Edits to an antibody Fv against a Pseudomonas YdhG-like protein

The target is a YdhG-like domain-containing protein from Pseudomonas.

Target sequence: MITDARDAAKYVEYYSSIESPQVREAFCMLVGAISATKNYDCSPWTLGGLERSIGIFSASDGSCPFSFVSNHNWLLFYFRLPSFKTEHHSLKALSVEFGEVNEKPDGERTIKLRSVDDVRRLLRIINIF

Starting Fv (heavy and light residues prefixed H: and L:, numbered sequentially along each chain): VH: EVQLVESGGGLVKPGGSLKLSCAASGFTFSKYLMSWVRQTPEKRLELVAHITASGSRTYYPDTVKGRFTISRDNAKNTLYLQMSSLKSEDTAMYYCTRDYEHLGVYEYWGQGTTLTVSS VL: DIVMTQSHKFMSTSVGDRVSITCKASQDILKFVAWYQQRPGQSPKLLIYSASLRYTGVPDRFTGSGSGTDFTFTISSVQAEDLAVYYCQQAFSLPLTFGGGTKLEIK

Computed backbone of the complex, before any changes:
């Protein structure tokens, strides 16, 4: 949960870039839930040219199994390659829960989160507690 | 241009201590998981330590746990390896490495610095 | 610890040949394998990660395949500059471990 002072400013910047009030609430719930667990750490992450990106880092090995990008009207949530070590969900199962699921050429998957309900479903599916 | 430059290697007697440094430039050092990987005279590669981007968590294999300490100074863009209770089997080339997108693979390696532990 | 075994320490080939180097994991590691090249006097270089994904700037002649426990690294048409030792590495669990290396010699 240690936050660099530069990280705090980035969280405010990313939150402020969101236009939808429902997505702003979702942002706060997701960051809060991850920050409350001992299994993962959140940090702003601009590696690889991604704008408004937050990494979700494994406390056990320092890998980054998940990340998300704040957009005006959704959070784009990534199942990054390390997530497949422990969190295996079929494309079909994710599509049932979230509708739009995109699979990248490298095997990463993304979903859009538009509400706190979307975040609650996500938190139930991934093993962060 | 990403650069990783190790220093501090040398000749040490068994039981001795030595501290390695790695100067990083050309990237935002504080955002990357960093590791020390050594190459023995037999050309085997071994992870000796890793440290998370913030420095909050470290890992050591059993072969060096309790004897080696990895640390970082994100303000100075420098990675360290403090080694103590050195043994002849610690003789190796020590590389500073940068993890690729937190995938557990090493995309950048320095030139290495040599540690020799000999009577 | 997960043991990565490269059964051939040495392989001899000619420019233009296709060569494959194998690596076996002591347990199922899905696709979490990387391949490195180390030329004489140089540091290792990442070529392949996640079993089959090419790192930025790596020529198309270098490919990787496999999943589970059996992994293969292939050079489709060997070049003179491919004289090196090739290492596999599992990225599945700590400690991250390397194979013993396969030295490719060019005739």
């Amino acid at each position: 949960m240690i936050t660099d002072a530069r990280d705090a400013a980035k969280y405010v910047e990313y939150y402020s870039s969101i236009e939808s009030p429902q997505v702003r609430e979702a942002f706060c719930m997701l960051v809060g839930a991850i920050s409350a667990t001992k299994n993962y750490d959140c940090s702003p992450w601009t590696l690889g040219g991604l704008e408004r990106s937050i990494g979700i880092f494994s406390a056990s090995d320092g890998s980054c199994p998940f990340s998300f990008v704040s957009n005006h009207n959704w959070l784009l949530f990534y199942f990054r390659l390390p997530s497949f070590k422990t969190e295996h969900h079929s494309l079909k199962a994710l599509s049932v829960e979230f509708g739009e699921v995109n699979e990248k050429p490298d095997g990463e998957r993304t979903i859009k989160l538009r509400s706190v309900d979307d975040v609650r479903r996500l938190l139930r599916i991934i093993n962060i507690f | 241009e990403v650069q990783l430059v190790e220093s501090g290697g040398g000749l040490v007697k068994p039981g001795g201590s030595l501290k390695l440094s790695c100067a990083a430039s050309g990237f935002t050092f504080s955002k990357y998981l960093m590791s020390w990987v050594r190459q023995t005279p037999e050309k085997r590669l071994e992870l000796v330590a890793h440290i998370t981007a913030s420095g909050s968590r470290t890992y050591y294999p059993d072969t060096v746990k309790g004897r080696f300490t990895i640390s970082r100074d994100n303000a100075k863009n420098t990675l360290y390896l403090q080694m103590s209770s050195l043994k002849s089997e610690d003789t190796a080339m020590y590389y500073c490495t940068r993890d690729y997108e937190h995938l557990g693979v090493y995309e950048y390696w320095g030139q290495g610095t040599t540690l020799t532990v000999s009577s | 610890d997960i043991v990565m075994t490269q059964s051939h320490k040495f392989m001899s080939t000619s420019v233009g040949d296709r060569v494959s180097i194998t690596c076996k994991a002591s347990q199922d590691i899905l696709k979490f394998v990387a391949w490195y090249q180390q030329r004489p006097g140089q540091s290792p270089k990442l070529l392949i990660y996640s079993a089959s994904l090419r790192y930025t700037g790596v020529p198309d002649r270098f490919t990787g395949s496999g999943s589970g426990t059996d992994f293969t690294f292939t050079i489709s048409s060997v070049q003179a500059e491919d004289l090196a030792v090739y290492y596999c590495q599992q990225a599945f669990s700590l400690p991250l471990t390397f194979g013993g290396g396969t030295k490719l010699e060019i005739k």

Every structure and every effect on binding described here is a computed prediction, presumably reasonable but not measured.

1. The first design puts histidine in place of L:Ser50, a CDR-L2 residue that only grazes target Leu81. I'd call this edit a winner for predicted binding over the starting Fv. The histidine packs against Leu81, while H:Arg57 loses its hydrogen bond to the backbone of target Ala59. The ring probably fills space that serine is too short to reach. This design becomes the template, the best so far, on which new edits are made and judged.

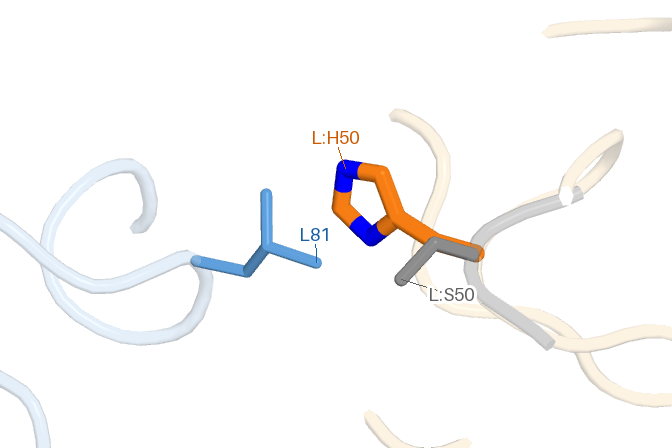
Histidine in place of L:Ser50 beside target Leu81, with the old side chain gray, the new one orange and the target blue. These views use one predicted model apiece and draw its polar contacts as dashes; the discussion ignores those that don't recur across predictions.

2. This design has aspartate in place of L:Leu30, which brushes target Phe84 and Lys85 from CDR-L1. What follows for predicted binding is no net effect, and the template stands. The aspartate keeps a faint contact with Phe84 and forms no salt bridge with Lys85, so the position may be too peripheral for a negative charge to help.

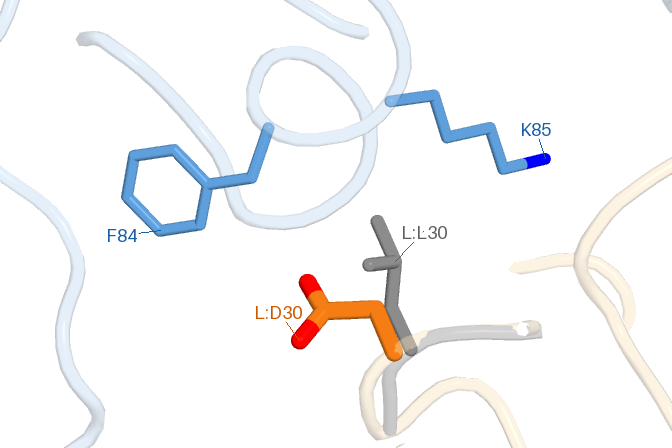
Aspartate in place of L:Leu30, with target Phe84 and Lys85.

3. Tyrosine goes in place of L:Phe92 in CDR-L3, whose side chain rests against target Lys85 and whose backbone hydrogen-bonds to it. Basically, the edit pushes predicted binding nowhere, and it is not kept. Both contacts persist, suggesting that either ring can cover the lysine's hydrocarbon stem and the hydroxyl adds little.

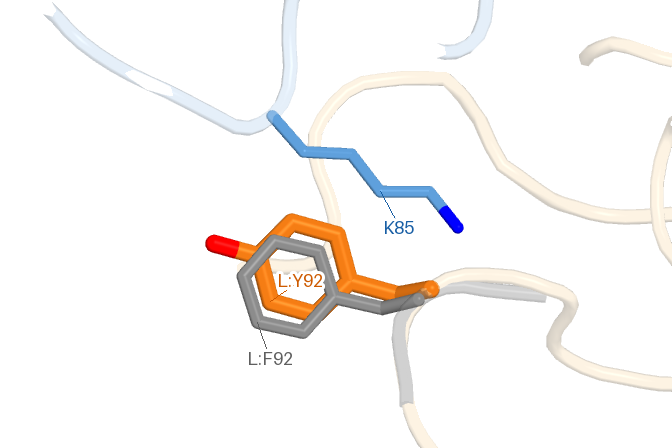
Tyrosine in place of L:Phe92, with target Lys85.

4. Here isoleucine stands in place of L:Leu30, the residue lightly touching target Phe84 and Lys85. This makes modelled binding essentially no different, so leucine stays. Isoleucine grazes the same residues, and such loose contact is probably insensitive to where the side chain branches.

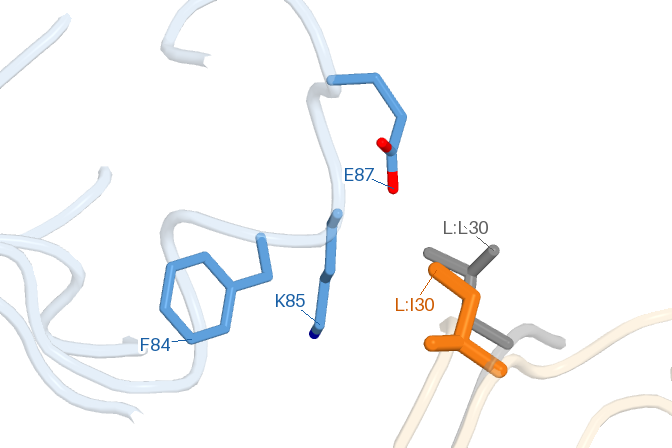
Isoleucine in place of L:Leu30, with target Phe84, Lys85 and Glu87.

5. The edit is phenylalanine in place of H:Leu33, a CDR-H1 residue lying against Gly62 in a target loop. I'd call it a loser for predicted binding by a wide margin, and the template keeps leucine. The complex cannot be modelled with confidence, so the new contacts are unknown. Packing on glycine means approaching the target's backbone closely, which plausibly leaves no room for a larger, rigid ring.

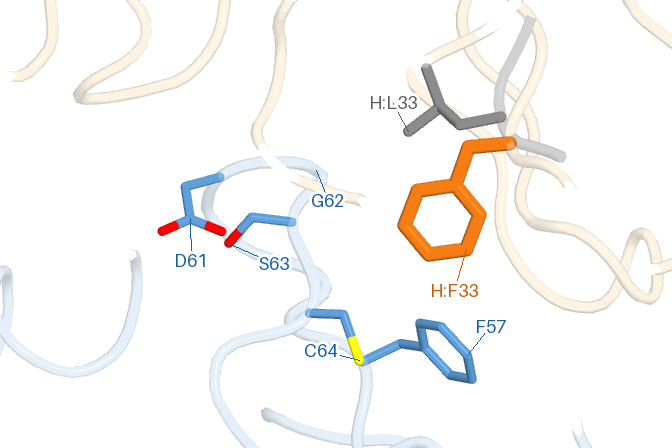
Phenylalanine in place of H:Leu33, with target Phe57 and Asp61 through Cys64.

6. The binder is changed by glutamine in place of L:Phe92, which meets target Lys85 through packing and a backbone hydrogen bond. What follows for predicted binding is severe impairment, and the edit is dropped. No dependable pose emerges to explain it. One possibility is that this template relies on an aromatic ring against Lys85, which tyrosine supplies and flexible, polar glutamine does not.

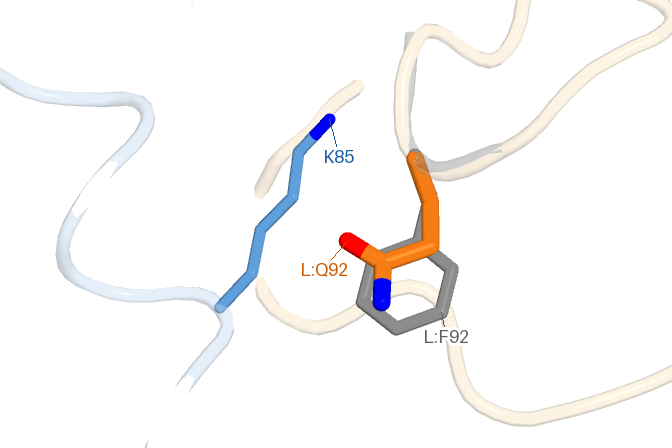
Glutamine in place of L:Phe92, overlaid on the template's pose beside target Lys85.

7. This design carries valine in place of H:Leu103, a CDR-H3 residue that sits against Pro82 in a target helix. Basically, expected binding moves neither up nor down, and the template is unchanged. Valine still reaches Pro82, and H:Lys31 picks up a salt bridge with target Asp7 relative to the template. Either aliphatic side chain seems enough to cover the proline ring.

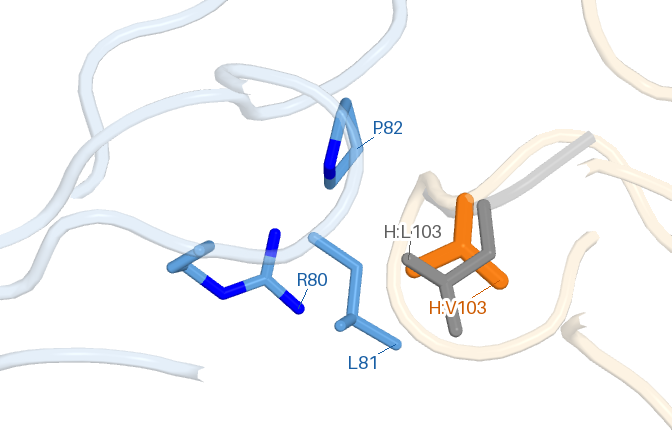
Valine in place of H:Leu103, with target Arg80, Leu81 and Pro82.

8. Threonine goes in place of L:Phe32, whose ring spans target Leu81, Pro82 and Lys85 from CDR-L1. The edit makes predicted binding much weaker and is discarded. Where this variant sits on the target is uncertain, but a short, partly polar side chain is unlikely to replace the broad nonpolar cover that phenylalanine gives this helix.

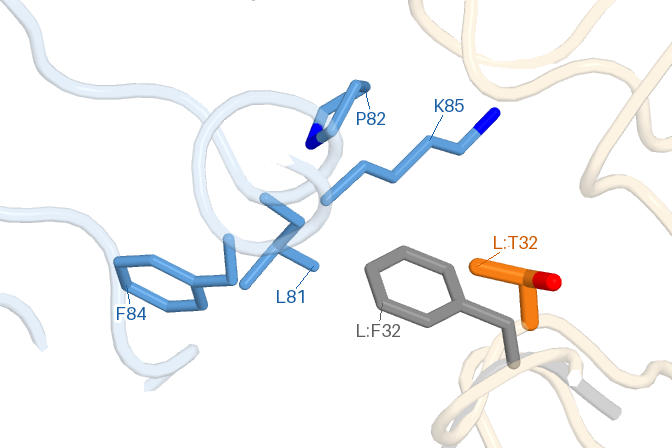
Threonine in place of L:Phe32, with target Leu81, Pro82, Phe84 and Lys85.

9. The edit is phenylalanine in place of H:His102 in CDR-H3. The histidine nestles among target Trp45, Phe57, Ser63 and Cys64, with a backbone-to-backbone hydrogen bond to Cys64. I'd call this a winner for modelled binding, and the design becomes the template. Phenylalanine keeps those contacts and also reaches target Leu47. The surroundings are largely nonpolar, so they probably suit a hydrocarbon ring better than an imidazole whose nitrogens need polar partners.

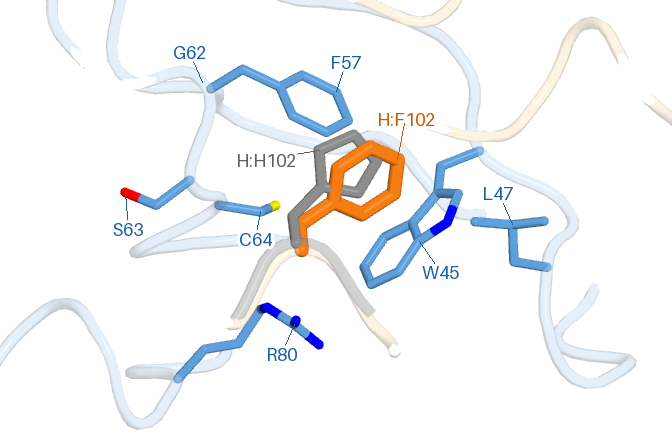
Phenylalanine in place of H:His102, with target Trp45, Leu47, Phe57, Ser63 and Cys64.

10. The binder is changed by leucine in place of L:His50, which leans on target Leu81. What follows is a large predicted loss of binding, so histidine remains. Leucine against leucine looks reasonable chemically, and without a trustworthy pose the contacts cannot explain the result. Since histidine also outdoes serine, its advantage may lie in combining reach with a flat, partly polar ring.

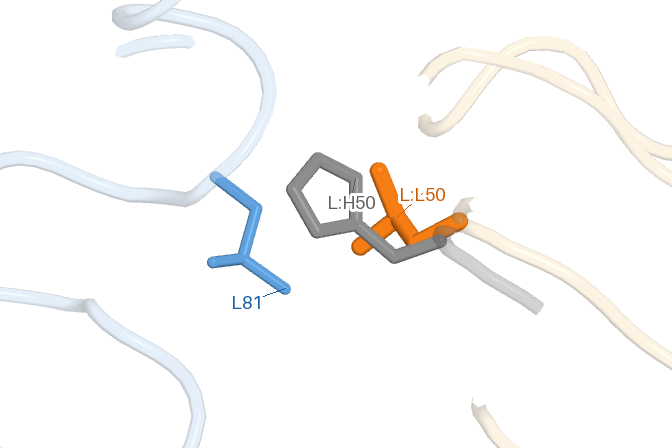
Leucine in place of L:His50, with target Leu81.

11. This design puts leucine in place of H:Gly104, a CDR-H3 residue with no consistent target contact. Basically, the edit pushes predicted binding upward, and it joins the template. The leucine packs against target Asp61 and Ser63. Elsewhere, H:His50 gains a hydrogen bond to the Asp61 backbone, H:Tyr59 settles against target Ala59 and bonds to its backbone, and H:Lys31 loses its bond to the backbone of target Pro44. The new side chain likely fills a gap and helps seat CDR-H2 along the loop carrying Asp61.

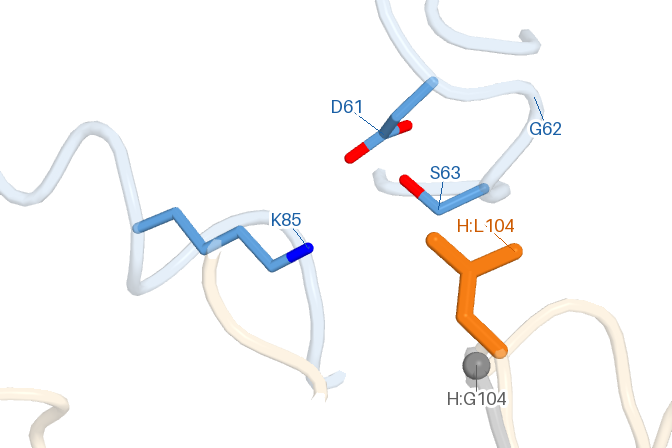
Leucine in place of H:Gly104, with target Asp61, Gly62, Ser63 and Lys85.

12. Glutamine again goes in place of L:Phe92, now on a template carrying H:Phe102 and H:Leu104. The old residue still has its packing and backbone hydrogen bond with target Lys85. This time the edit makes predicted binding about the same, and it is not adopted. Glutamine keeps the hydrogen bond but loses the packing, and the salt bridge from H:Glu101 to target Arg80 disappears. The contrast with design 6 suggests that the heavy-chain edits make the ring dispensable, though neither can be credited alone.

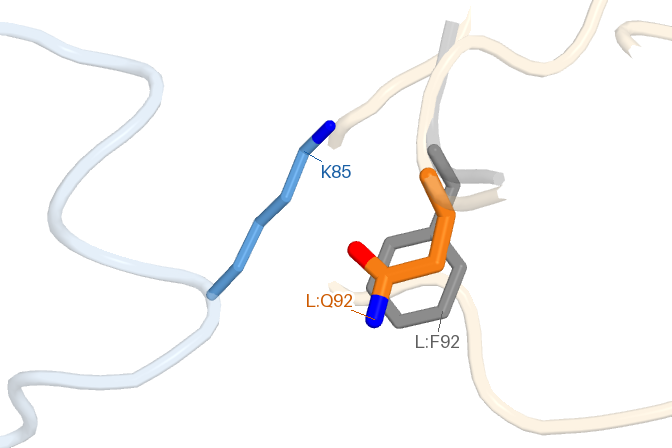
Glutamine in place of L:Phe92, with target Lys85.

13. The edit is histidine in place of H:Ser54, a CDR-H2 residue that makes no lasting contact with the target. I'd call it neutral for expected binding, and serine stays. The histidine both touches and hydrogen-bonds to target Asp4, so the contacts alone do not explain the lack of gain. Perhaps the new bond merely replaces bonds to water.

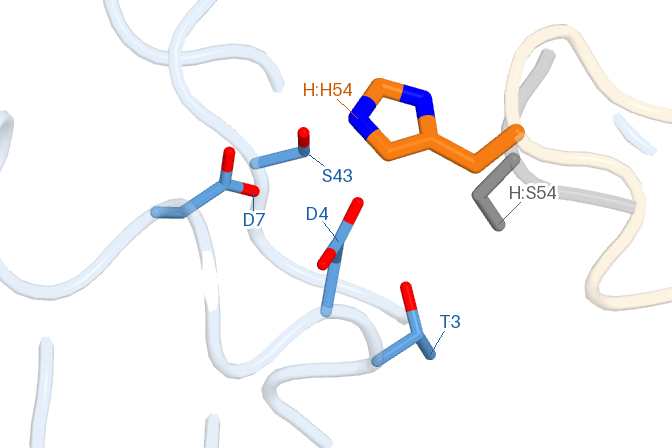
Histidine in place of H:Ser54, with target Thr3, Asp4, Asp7 and Ser43.

14. The current template is changed by tyrosine in place of L:Phe92, the ring lying along target Lys85. What follows for computed binding is no appreciable change, and phenylalanine is retained. As in design 3, the packing and backbone hydrogen bond survive, and the hydroxyl appears to contribute little.

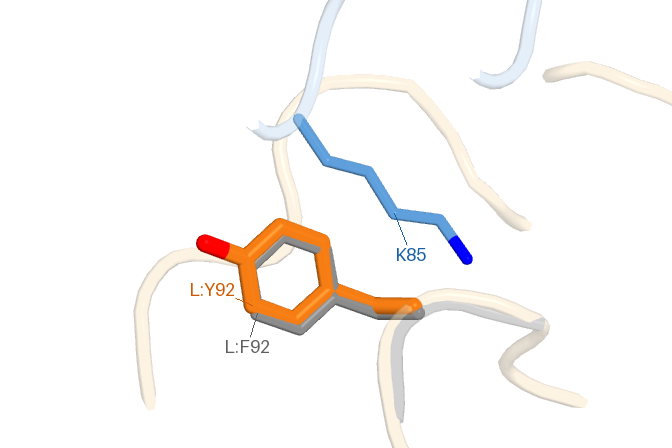
Tyrosine in place of L:Phe92, beside target Lys85.

The best overall is design 11, with histidine in place of L:Ser50, phenylalanine in place of H:His102 and leucine in place of H:Gly104. It is predicted to bind far better than the starting Fv, and its interface is modelled with confidence.

Final sequence: VH: EVQLVESGGGLVKPGGSLKLSCAASGFTFSKYLMSWVRQTPEKRLELVAHITASGSRTYYPDTVKGRFTISRDNAKNTLYLQMSSLKSEDTAMYYCTRDYEFLLVYEYWGQGTTLTVSS VL: DIVMTQSHKFMSTSVGDRVSITCKASQDILKFVAWYQQRPGQSPKLLIYHASLRYTGVPDRFTGSGSGTDFTFTISSVQAEDLAVYYCQQAFSLPLTFGGGTKLEIK

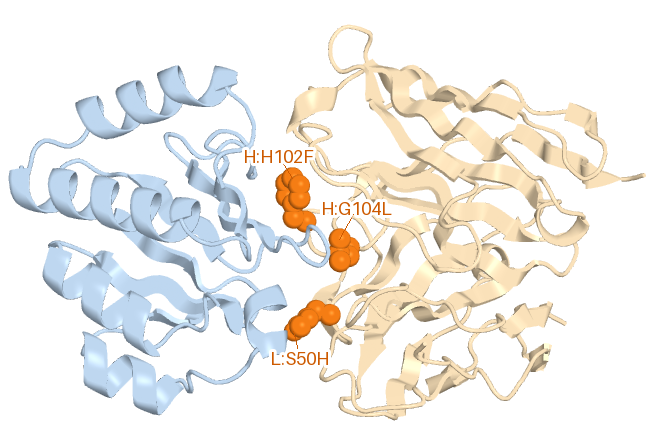
The whole final complex, with the target pale blue, the binder pale orange and the side chains that differ from the start as orange spheres.

The predictions favor a binder that grips both the target loop from Ala59 to Cys64 and the helical patch from Leu81 to Lys85, with a nonpolar CDR-H3 between them. That means phenylalanine at H:102 against target Phe57, Ser63 and Cys64, leucine or valine at H:103 against Pro82, and leucine at H:104 against Asp61 and Ser63. On the helix, they favor the broad ring of L:Phe32 and histidine at L:50. Phenylalanine or tyrosine is the safer choice at L:92, where glutamine is tolerated only with the improved CDR-H3.

Polar contacts surround this core in the final model, though no edit tests these side chains directly. H:Glu101 and H:Arg57 form salt bridges with target Arg80 and Asp41 respectively, while H:His50 and H:Tyr59 hydrogen-bond to the target loop's backbone. The backbones of L:Ala91 and L:Phe92 hold target Lys85.

The predictions argue against phenylalanine at H:33, where leucine seems to fit closely over target Gly62, and against trading the rings at L:32 and L:50 for threonine and leucine respectively. The edits tried at the apparently peripheral L:30 and H:54 bring no predicted gain, even when they add a contact.